Designing a nanobody against a stress-response A/B barrel protein

The surface covered by this nanobody was mostly helical, with some loop and strand at its edges, and it mixed acidic side chains with nonpolar ones. It belonged to a stress-response A/B barrel domain-containing protein from Saprolegniaceae. All structures and outcomes here were computed, with each verdict resting on a predicted interface and none on an experiment.

Target sequence: MEHIVLFQFNPEVTPEAITAFGNSILALKEVVPGIIDMAFGEDLKVGHAQNFTHGLVARMESPEVLEAYLIHPDHVAVVKVLHEIVANFLAFDFLSSRDAPTRA

Starting nanobody: EVQLVESGGGLVQPGGSLRLSCAASGFSIADDHYIGWVRRAPGKGEELVAYINLPRGRTWYADSVKGRFTISADISKNTAYLQMNSLRVEDTAVYYCARMDLDYSTLDVEIYWGQGTLVTVSS

Co-folded model of the target and the binder:
Amino acid sequence: MEHIVLFQFNPEVTPEAITAFGNSILALKEVVPGIIDMAFGEDLKVGHAQNFTHGLVARMESPEVLEAYLIHPDHVAVVKVLHEIVANFLAFDFLSSRDAPTRA
Amino acid sequence: EVQLVESGGGLVQPGGSLRLSCAASGFSIADDHYIGWVRRAPGKGEELVAYINLPRGRTWYADSVKGRFTISADISKNTAYLQMNSLRVEDTAVYYCARMDLDYSTLDVEIYWGQGTLVTVSS
Repeated sequence: MEHIVLFQFNPEVTPEAITAFGNSILALKEVVPGIIDMAFGEDLKVGHAQNFTHGLVARMESPEVLEAYLIHPDHVAVVKVLHEIVANFLAFDFLSSRDAPTRA
Repeated sequence: EVQLVESGGGLVQPGGSLRLSCAASGFSIADDHYIGWVRRAPGKGEELVAYINLPRGRTWYADSVKGRFTISADISKNTAYLQMNSLRVEDTAVYYCARMDLDYSTLDVEIYWGQGTLVTVSS
């Protein structure tokens, strides 16, 4: 399954704070079994991004992995920071139309 | 007042077994809560080990314990259990019972912690 989050940060938030936030999310791959891959980055400004500037993509084996990720204490800590620095976010979660992923 | 009281920790040899208990008060474990175990080993962060949510029919295990640990619940005693078999030195940690309330509309989680019980796996 695919977990997507788009972020619009508060205007006063520094690039360093954004990087630290993204790194805190990426660290969850090491503590939540069943996360296949994660990426966090800045919009390339191709167009139609509305007010969002950054995105997260996480590929997970199943919705049960997403559930474990959401309730993990490290993710709870990330959400507390999110509420301090993120002006708006969009979360979108869907089942992959691809074959089941092969573990690397 | 929500309270979680762990018991059943101790010293055990590698390959041994322990059963941890988490006695809940101030709420019913039959309600929509994620009740589970988080462990903290020396020099490591917190690891979510296992959880159960009875109304959703959900159990979950970390890969590090899958096949060795079993989570269960006894509603009549308002108690969750973690049966730990084939224990390894790496399982040495303080084990905390936790109630985790996920709000799916906001993604916020409220966590209620127990006081912890020490499990030491050593020769």

Residues are numbered sequentially along each chain, not by an antibody scheme. In the starting model, the binder's Y34, R58 and Y104 made polar contacts with target E67, several binder side chains gathered around target I71, and binder D108 hydrogen-bonded to target H83. Each variant was built on the best design so far, called the current lead.

1. Carrying L to F at position 102, the binder was predicted to attach about as firmly as the starting design. This CDR3 residue rested against target L70 and I71 both before and after. Nearby, the backbone of binder T106 gained a hydrogen bond to target H83, and binder L107 reached target V79. Either nonpolar side chain seemed to suit the spot, and the replacement was not kept.

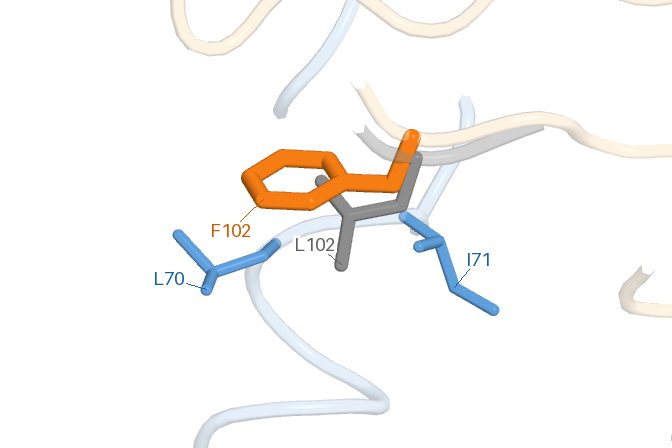
L to F at position 102, with the old side chain in gray, the new one in orange, and target L70 and I71 in blue. Only one of the repeated predictions is pictured each time, with dashes for its possible hydrogen bonds; the description keeps to bonds found in a majority of the models.

2. With Y to K at position 51 and D to H at position 108 in place, the binder was predicted to fall far below the current lead. Y51 in CDR2 had touched target I71, while D108 in CDR3 had bonded to target H83. The variant could not be placed reliably on the target, so there were no new contacts to explain the loss.

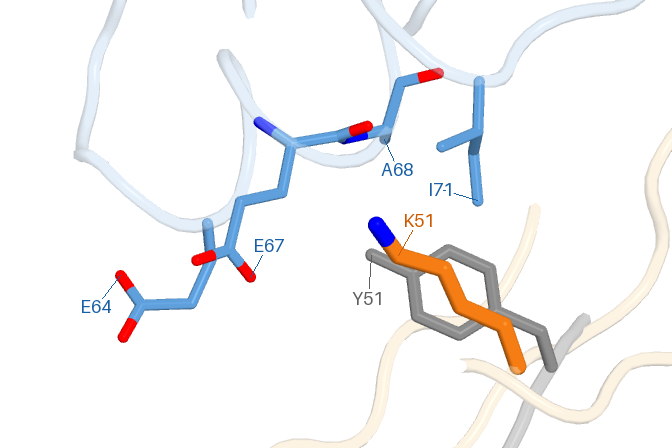
Y to K at position 51, shown with target E64, E67, A68 and I71.

3. In predicted binding, the variant with Y to N at position 51 and Y to V at position 104 was essentially unchanged. N51 still touched target I71, but V104 in CDR3 gave up the tyrosine's hydrogen bond to target E67. Gains elsewhere, including a salt bridge from binder D63 to target R103, may have compensated. Neither tyrosine appeared indispensable here, though both stayed in the current lead.

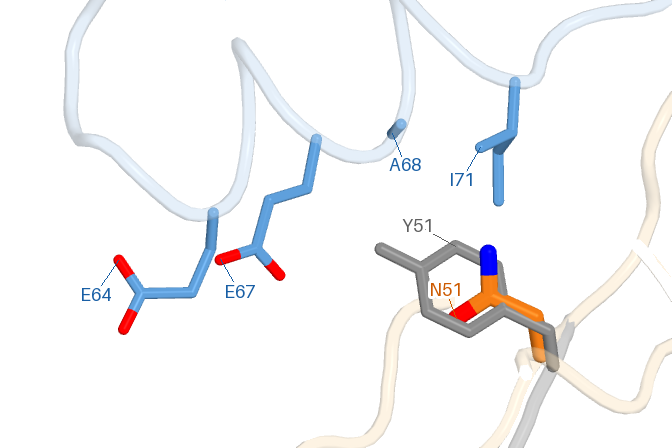
Y to N at position 51, shown with target E64, E67, A68 and I71.

4. Carrying R to N at position 58, the binder was expected to hold on with about equal firmness. The CDR2 arginine had formed salt bridges with target E64 and E67, whereas asparagine offered a neutral hydrogen bond to E67. A positive charge thus seemed optional, perhaps because water competes well for exposed charges. The current lead stood.

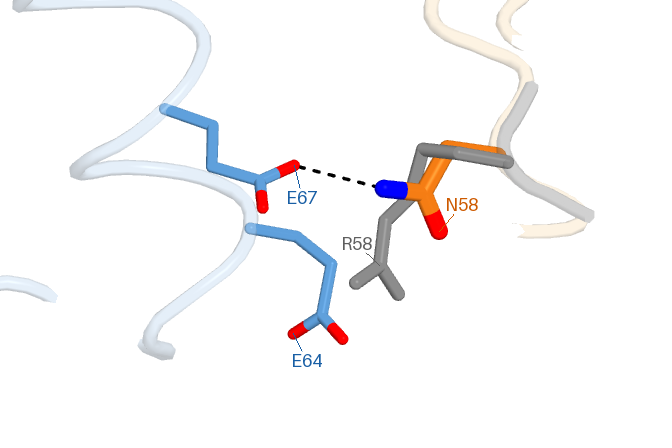
R to N at position 58, beside target E64 and E67.

5. With D to Y at position 108 in place, the binder roughly matched the current lead in the prediction. Tyrosine lost the hydrogen bond to target H83 but lay against both H83 and V79. Added nonpolar contact may have balanced the missing bond, and the replacement was set aside.

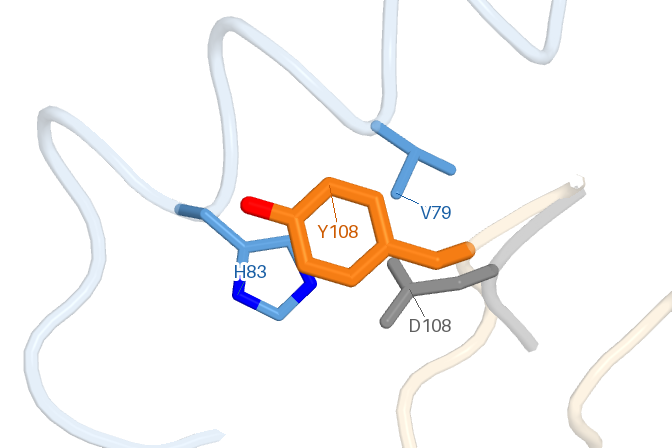
D to Y at position 108, beside target V79 and H83.

6. For the variant with R to W at position 58, predicted binding improved. The salt bridges disappeared, and the broad indole ring lay across target P63, E64 and E67. Glutamates have nonpolar stems as well as charged tips, and covering those stems and the proline plausibly helped. Binder Y51 also gained a hydrogen bond to the backbone of target E64, while framework residues E46 and L48 reached target P73 and A68, respectively. This became the current lead.

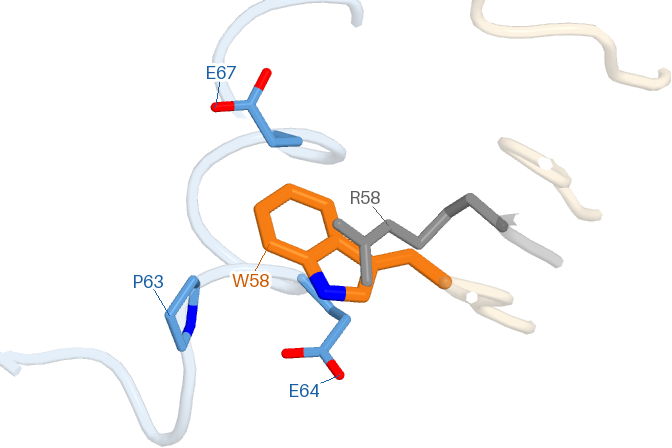
R to W at position 58, with target P63, E64 and E67.

7. Carrying R to K at position 56, M to F at position 100 and L to A at position 107, the binder was predicted to attach more firmly. Position 56 in CDR2 made no lasting contact in either form. In CDR3, F100 met target I71 as methionine had, and A107 kept target V79 but lost F89. Binder Y34 and V109 also lost contacts, so the contacts did not explain the gain. All three replacements were carried forward, their separate effects unknown.

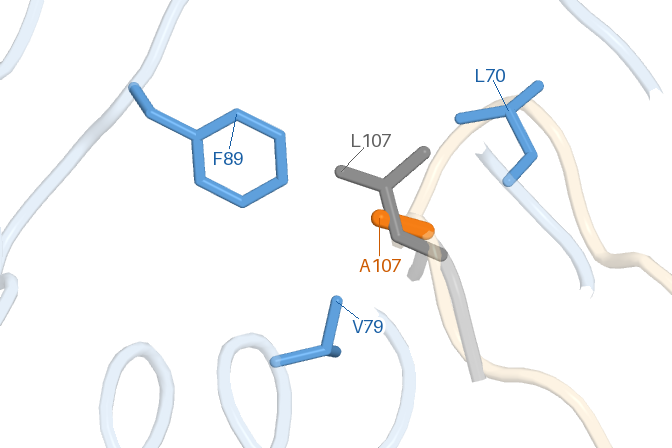
L to A at position 107, with target L70, V79 and F89.

8. With D to E at position 108 in place, the modelled binder performed about as well as the current lead. Glutamate carries the same charge on a side chain one carbon longer, and it still touched and hydrogen-bonded to target H83. The extra reach apparently added nothing, so aspartate stayed.

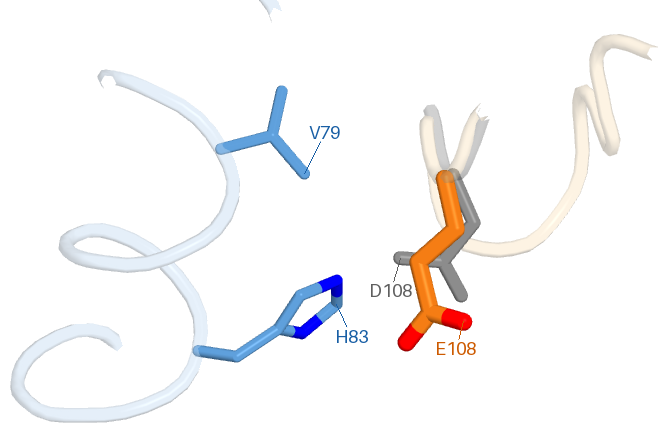
D to E at position 108, beside target V79 and H83.

9. The variant with Y to R at position 34, Y to R at position 51 and W to K at position 58 was severely impaired in predicted binding. Each new side chain formed a salt bridge: R34 in CDR1 and R51 with target E67, and K58 with target E64. However, position 51 lost target A68 and its bond to the E64 backbone, position 58 lost target P63, and binder W60 let go of target V32 and P33. Charge pairing seemed a poor substitute for the combined fit of three aromatic rings.

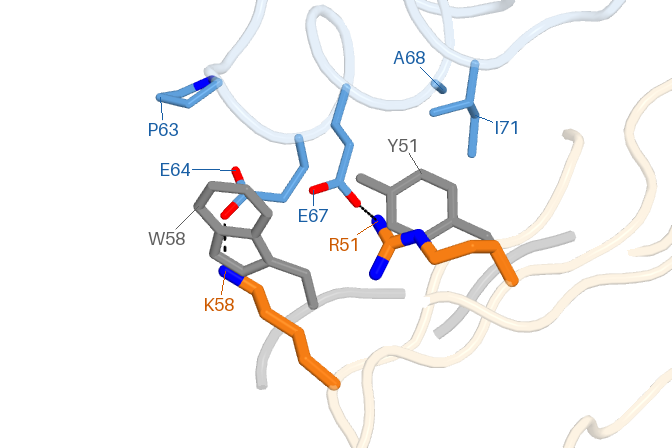
Y to R at position 51 and W to K at position 58, with target P63, E64, E67, A68 and I71.

10. Carrying W to G at position 58, the binder was expected to attach less firmly. Glycine has no side chain and kept none of the ring's contacts with target P63, E64 and E67. The binder's framework also lost contacts with target H72 and P73. New hydrogen bonds from binder Y34 and Y51 to target E67 evidently did not make up the difference, and W58 remained.

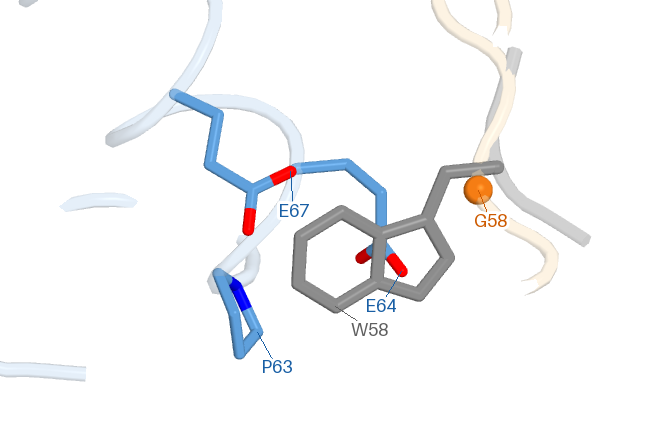
W to G at position 58, with target P63, E64 and E67.

11. With W to H at position 58, Y to N at position 104 and V to L at position 109 in place, the binder greatly underperformed the current lead in the prediction. The smaller H58 ring hydrogen-bonded to target E67 but no longer covered P63. N104 lost the tyrosine's bond to target E67, while L109 in CDR3 touched target I71 as well as V76. Shrinking two aromatic residues may have been costly, though no single replacement could be blamed.

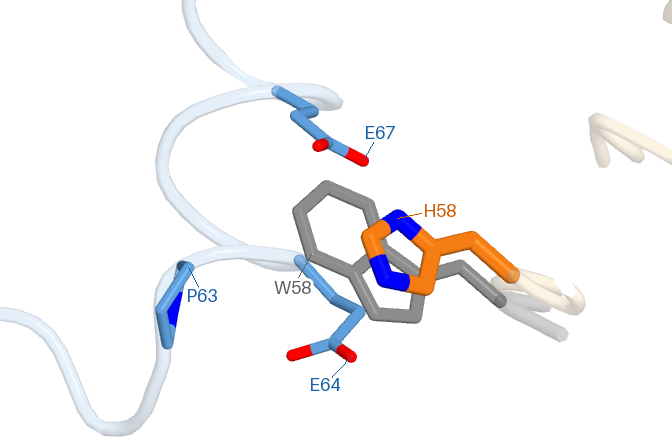
W to H at position 58, with target P63, E64 and E67.

12. For the variant with W to R at position 58, F to L at position 100 and D to E at position 108, computed binding was sharply impaired. No dependable arrangement of the complex emerged. E108 had been harmless alone, which cast suspicion on removing the rings that had covered target P63, E64 and E67 from position 58 and target I71 from position 100.

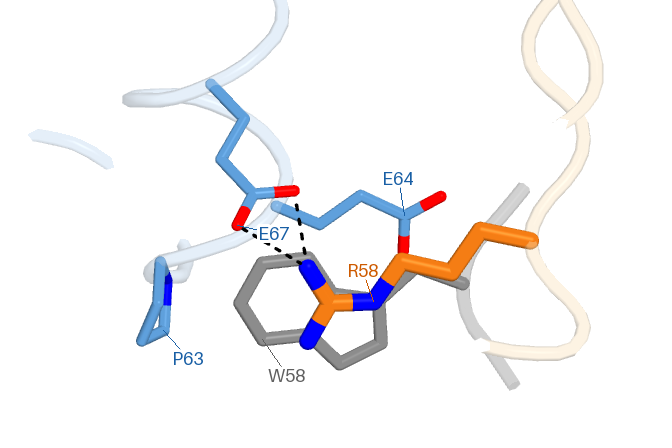
W to R at position 58, with target P63, E64 and E67.

13. Carrying W to R at position 58 and A to F at position 107, the binder was predicted to attach more firmly. Alanine had touched only target V79, but phenylalanine reached L70 and V79 on the target's helices and V5, F89 and A91 on its strands. R58 gave up target P63 and restored a salt bridge with E67. Since arginine had earlier trailed tryptophan, the fit of F107 in this nonpolar pocket was the likelier source of the gain, although it was not tested alone. Both replacements entered the current lead.

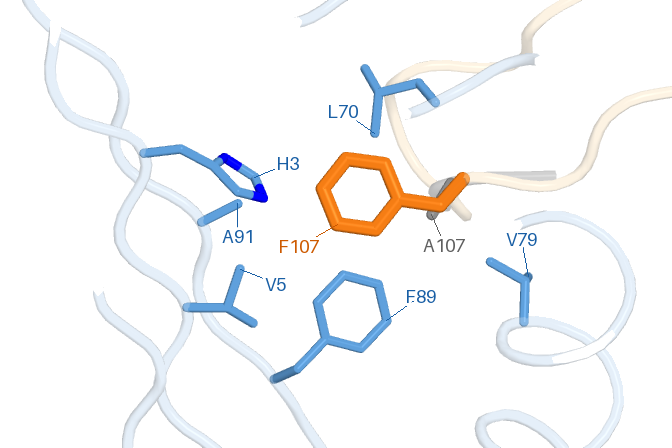
A to F at position 107, with target H3, V5, L70, V79, F89 and A91.

14. With Y to R at position 51, R to T at position 58 and F to L at position 107 in place, the binder was predicted to trail the current lead by a wide margin. R51 paired with target E67 but lost A68 and the bond to the E64 backbone. T58 touched only target E64, and L107 kept just V79 and F89 in the target's pocket. Contact thinned at both CDR2 and CDR3, and either could have contributed.

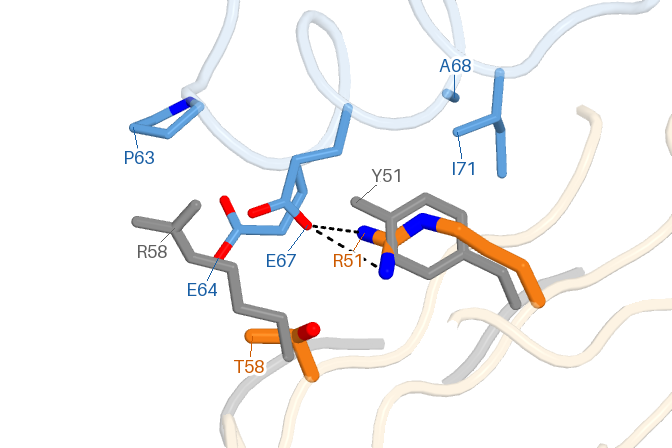
Y to R at position 51 and R to T at position 58, with target P63, E64, E67, A68 and I71.

15. In modelled binding, the variant with Y to L at position 34 and F to A at position 107 was heavily impaired. L34 still lay against target E67 and I71 but had no hydroxyl to bond with E67. A107 retained only target V79, leaving most of the pocket untouched. This fitted an important role for F107, though the lost tyrosine may have mattered too.

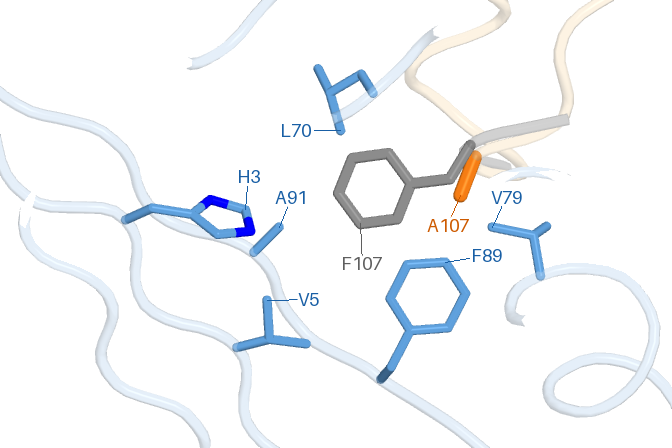
F to A at position 107, with target H3, V5, L70, V79, F89 and A91.

16. Carrying Y to R at position 51, T to A at position 106 and D to R at position 108, the binder was expected to attach far less firmly. Y51 had hydrogen-bonded to target E64 and E67, while D108 and the backbone of T106 had bonded to target H83. The variant's placement was too uncertain to show what became of those contacts, leaving the cause unresolved.

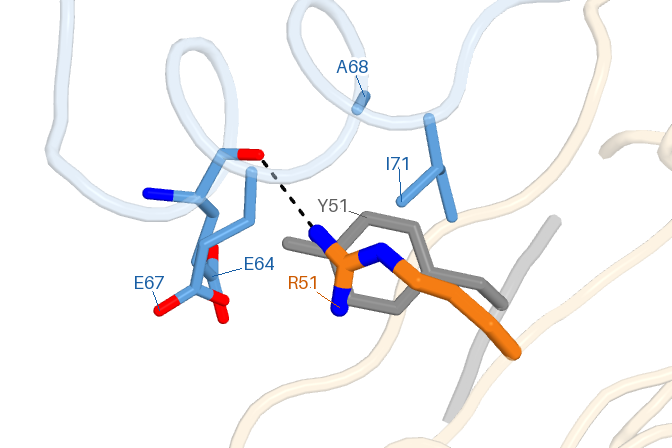
Y to R at position 51, shown with target E64, E67, A68 and I71.

17. With H to Y at position 33 and D to E at position 108 in place, the binder was predicted to be about level with the current lead. Position 33 in CDR1 had no consistent contact before or after, and E108 preserved the bond to target H83. A new contact between binder I111 and target P73 brought no clear benefit, and neither replacement was kept.

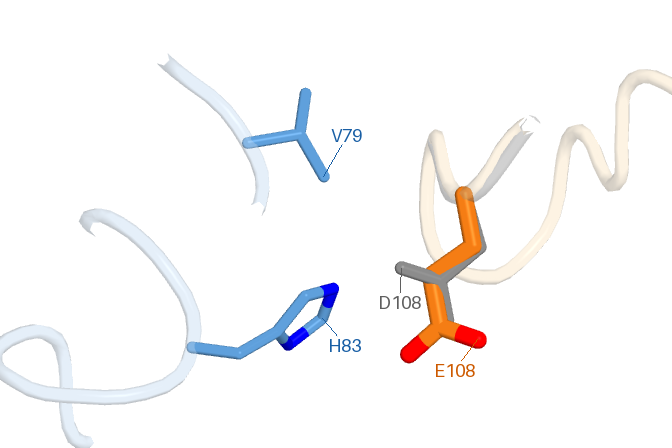
D to E at position 108, shown with target V79 and H83.

The best design overall was variant 13: EVQLVESGGGLVQPGGSLRLSCAASGFSIADDHYIGWVRRAPGKGEELVAYINLPKGRTWYADSVKGRFTISADISKNTAYLQMNSLRVEDTAVYYCARFDLDYSTFDVEIYWGQGTLVTVSS

It differed from the start by R to K at position 56, M to F at position 100 and L to F at position 107, position 58 having returned to arginine. Its predicted binding was far better than the starting nanobody's, with moderate confidence in the modelled interface.

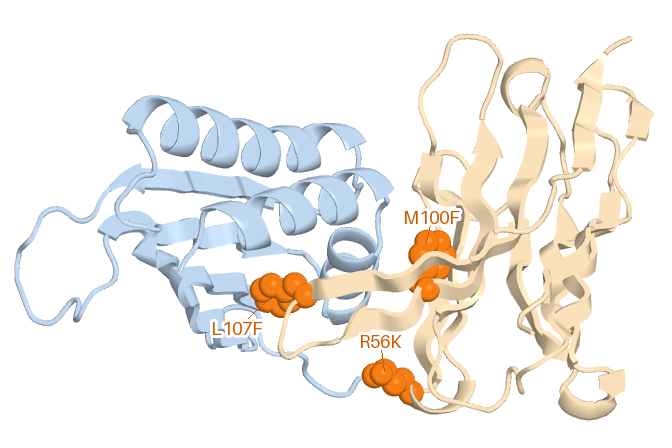
The final complex, with the target in pale blue, the binder in pale orange, and side chains that differ from the start as orange spheres.

The predictions favored a binder that covered this target's nonpolar surfaces with large side chains. The best design placed phenylalanine at position 107 in the pocket formed by target V5, L70, V79, F89 and A91, and surrounded target I71 with binder Y34, L48, Y51, F100 and V109. Tyrosines at positions 34, 51 and 104 combined packing with hydrogen bonds to target E67, although the latter two could be replaced together early on. At position 58, tryptophan beat arginine and glycine in direct comparisons, while arginine served alongside F107. Tryptophan was never tried with F107.

The predictions were more permissive at binder position 102, which accepted leucine or phenylalanine, and at 108, which accepted aspartate, glutamate or tyrosine beside target H83. They disfavored removing the side chain at 58, combinations that shrank F107, and every variant with lysine or arginine at 51, though those always carried other replacements. Even beside the target's glutamates, they favored close aromatic packing and hydrogen bonds over added positive charge.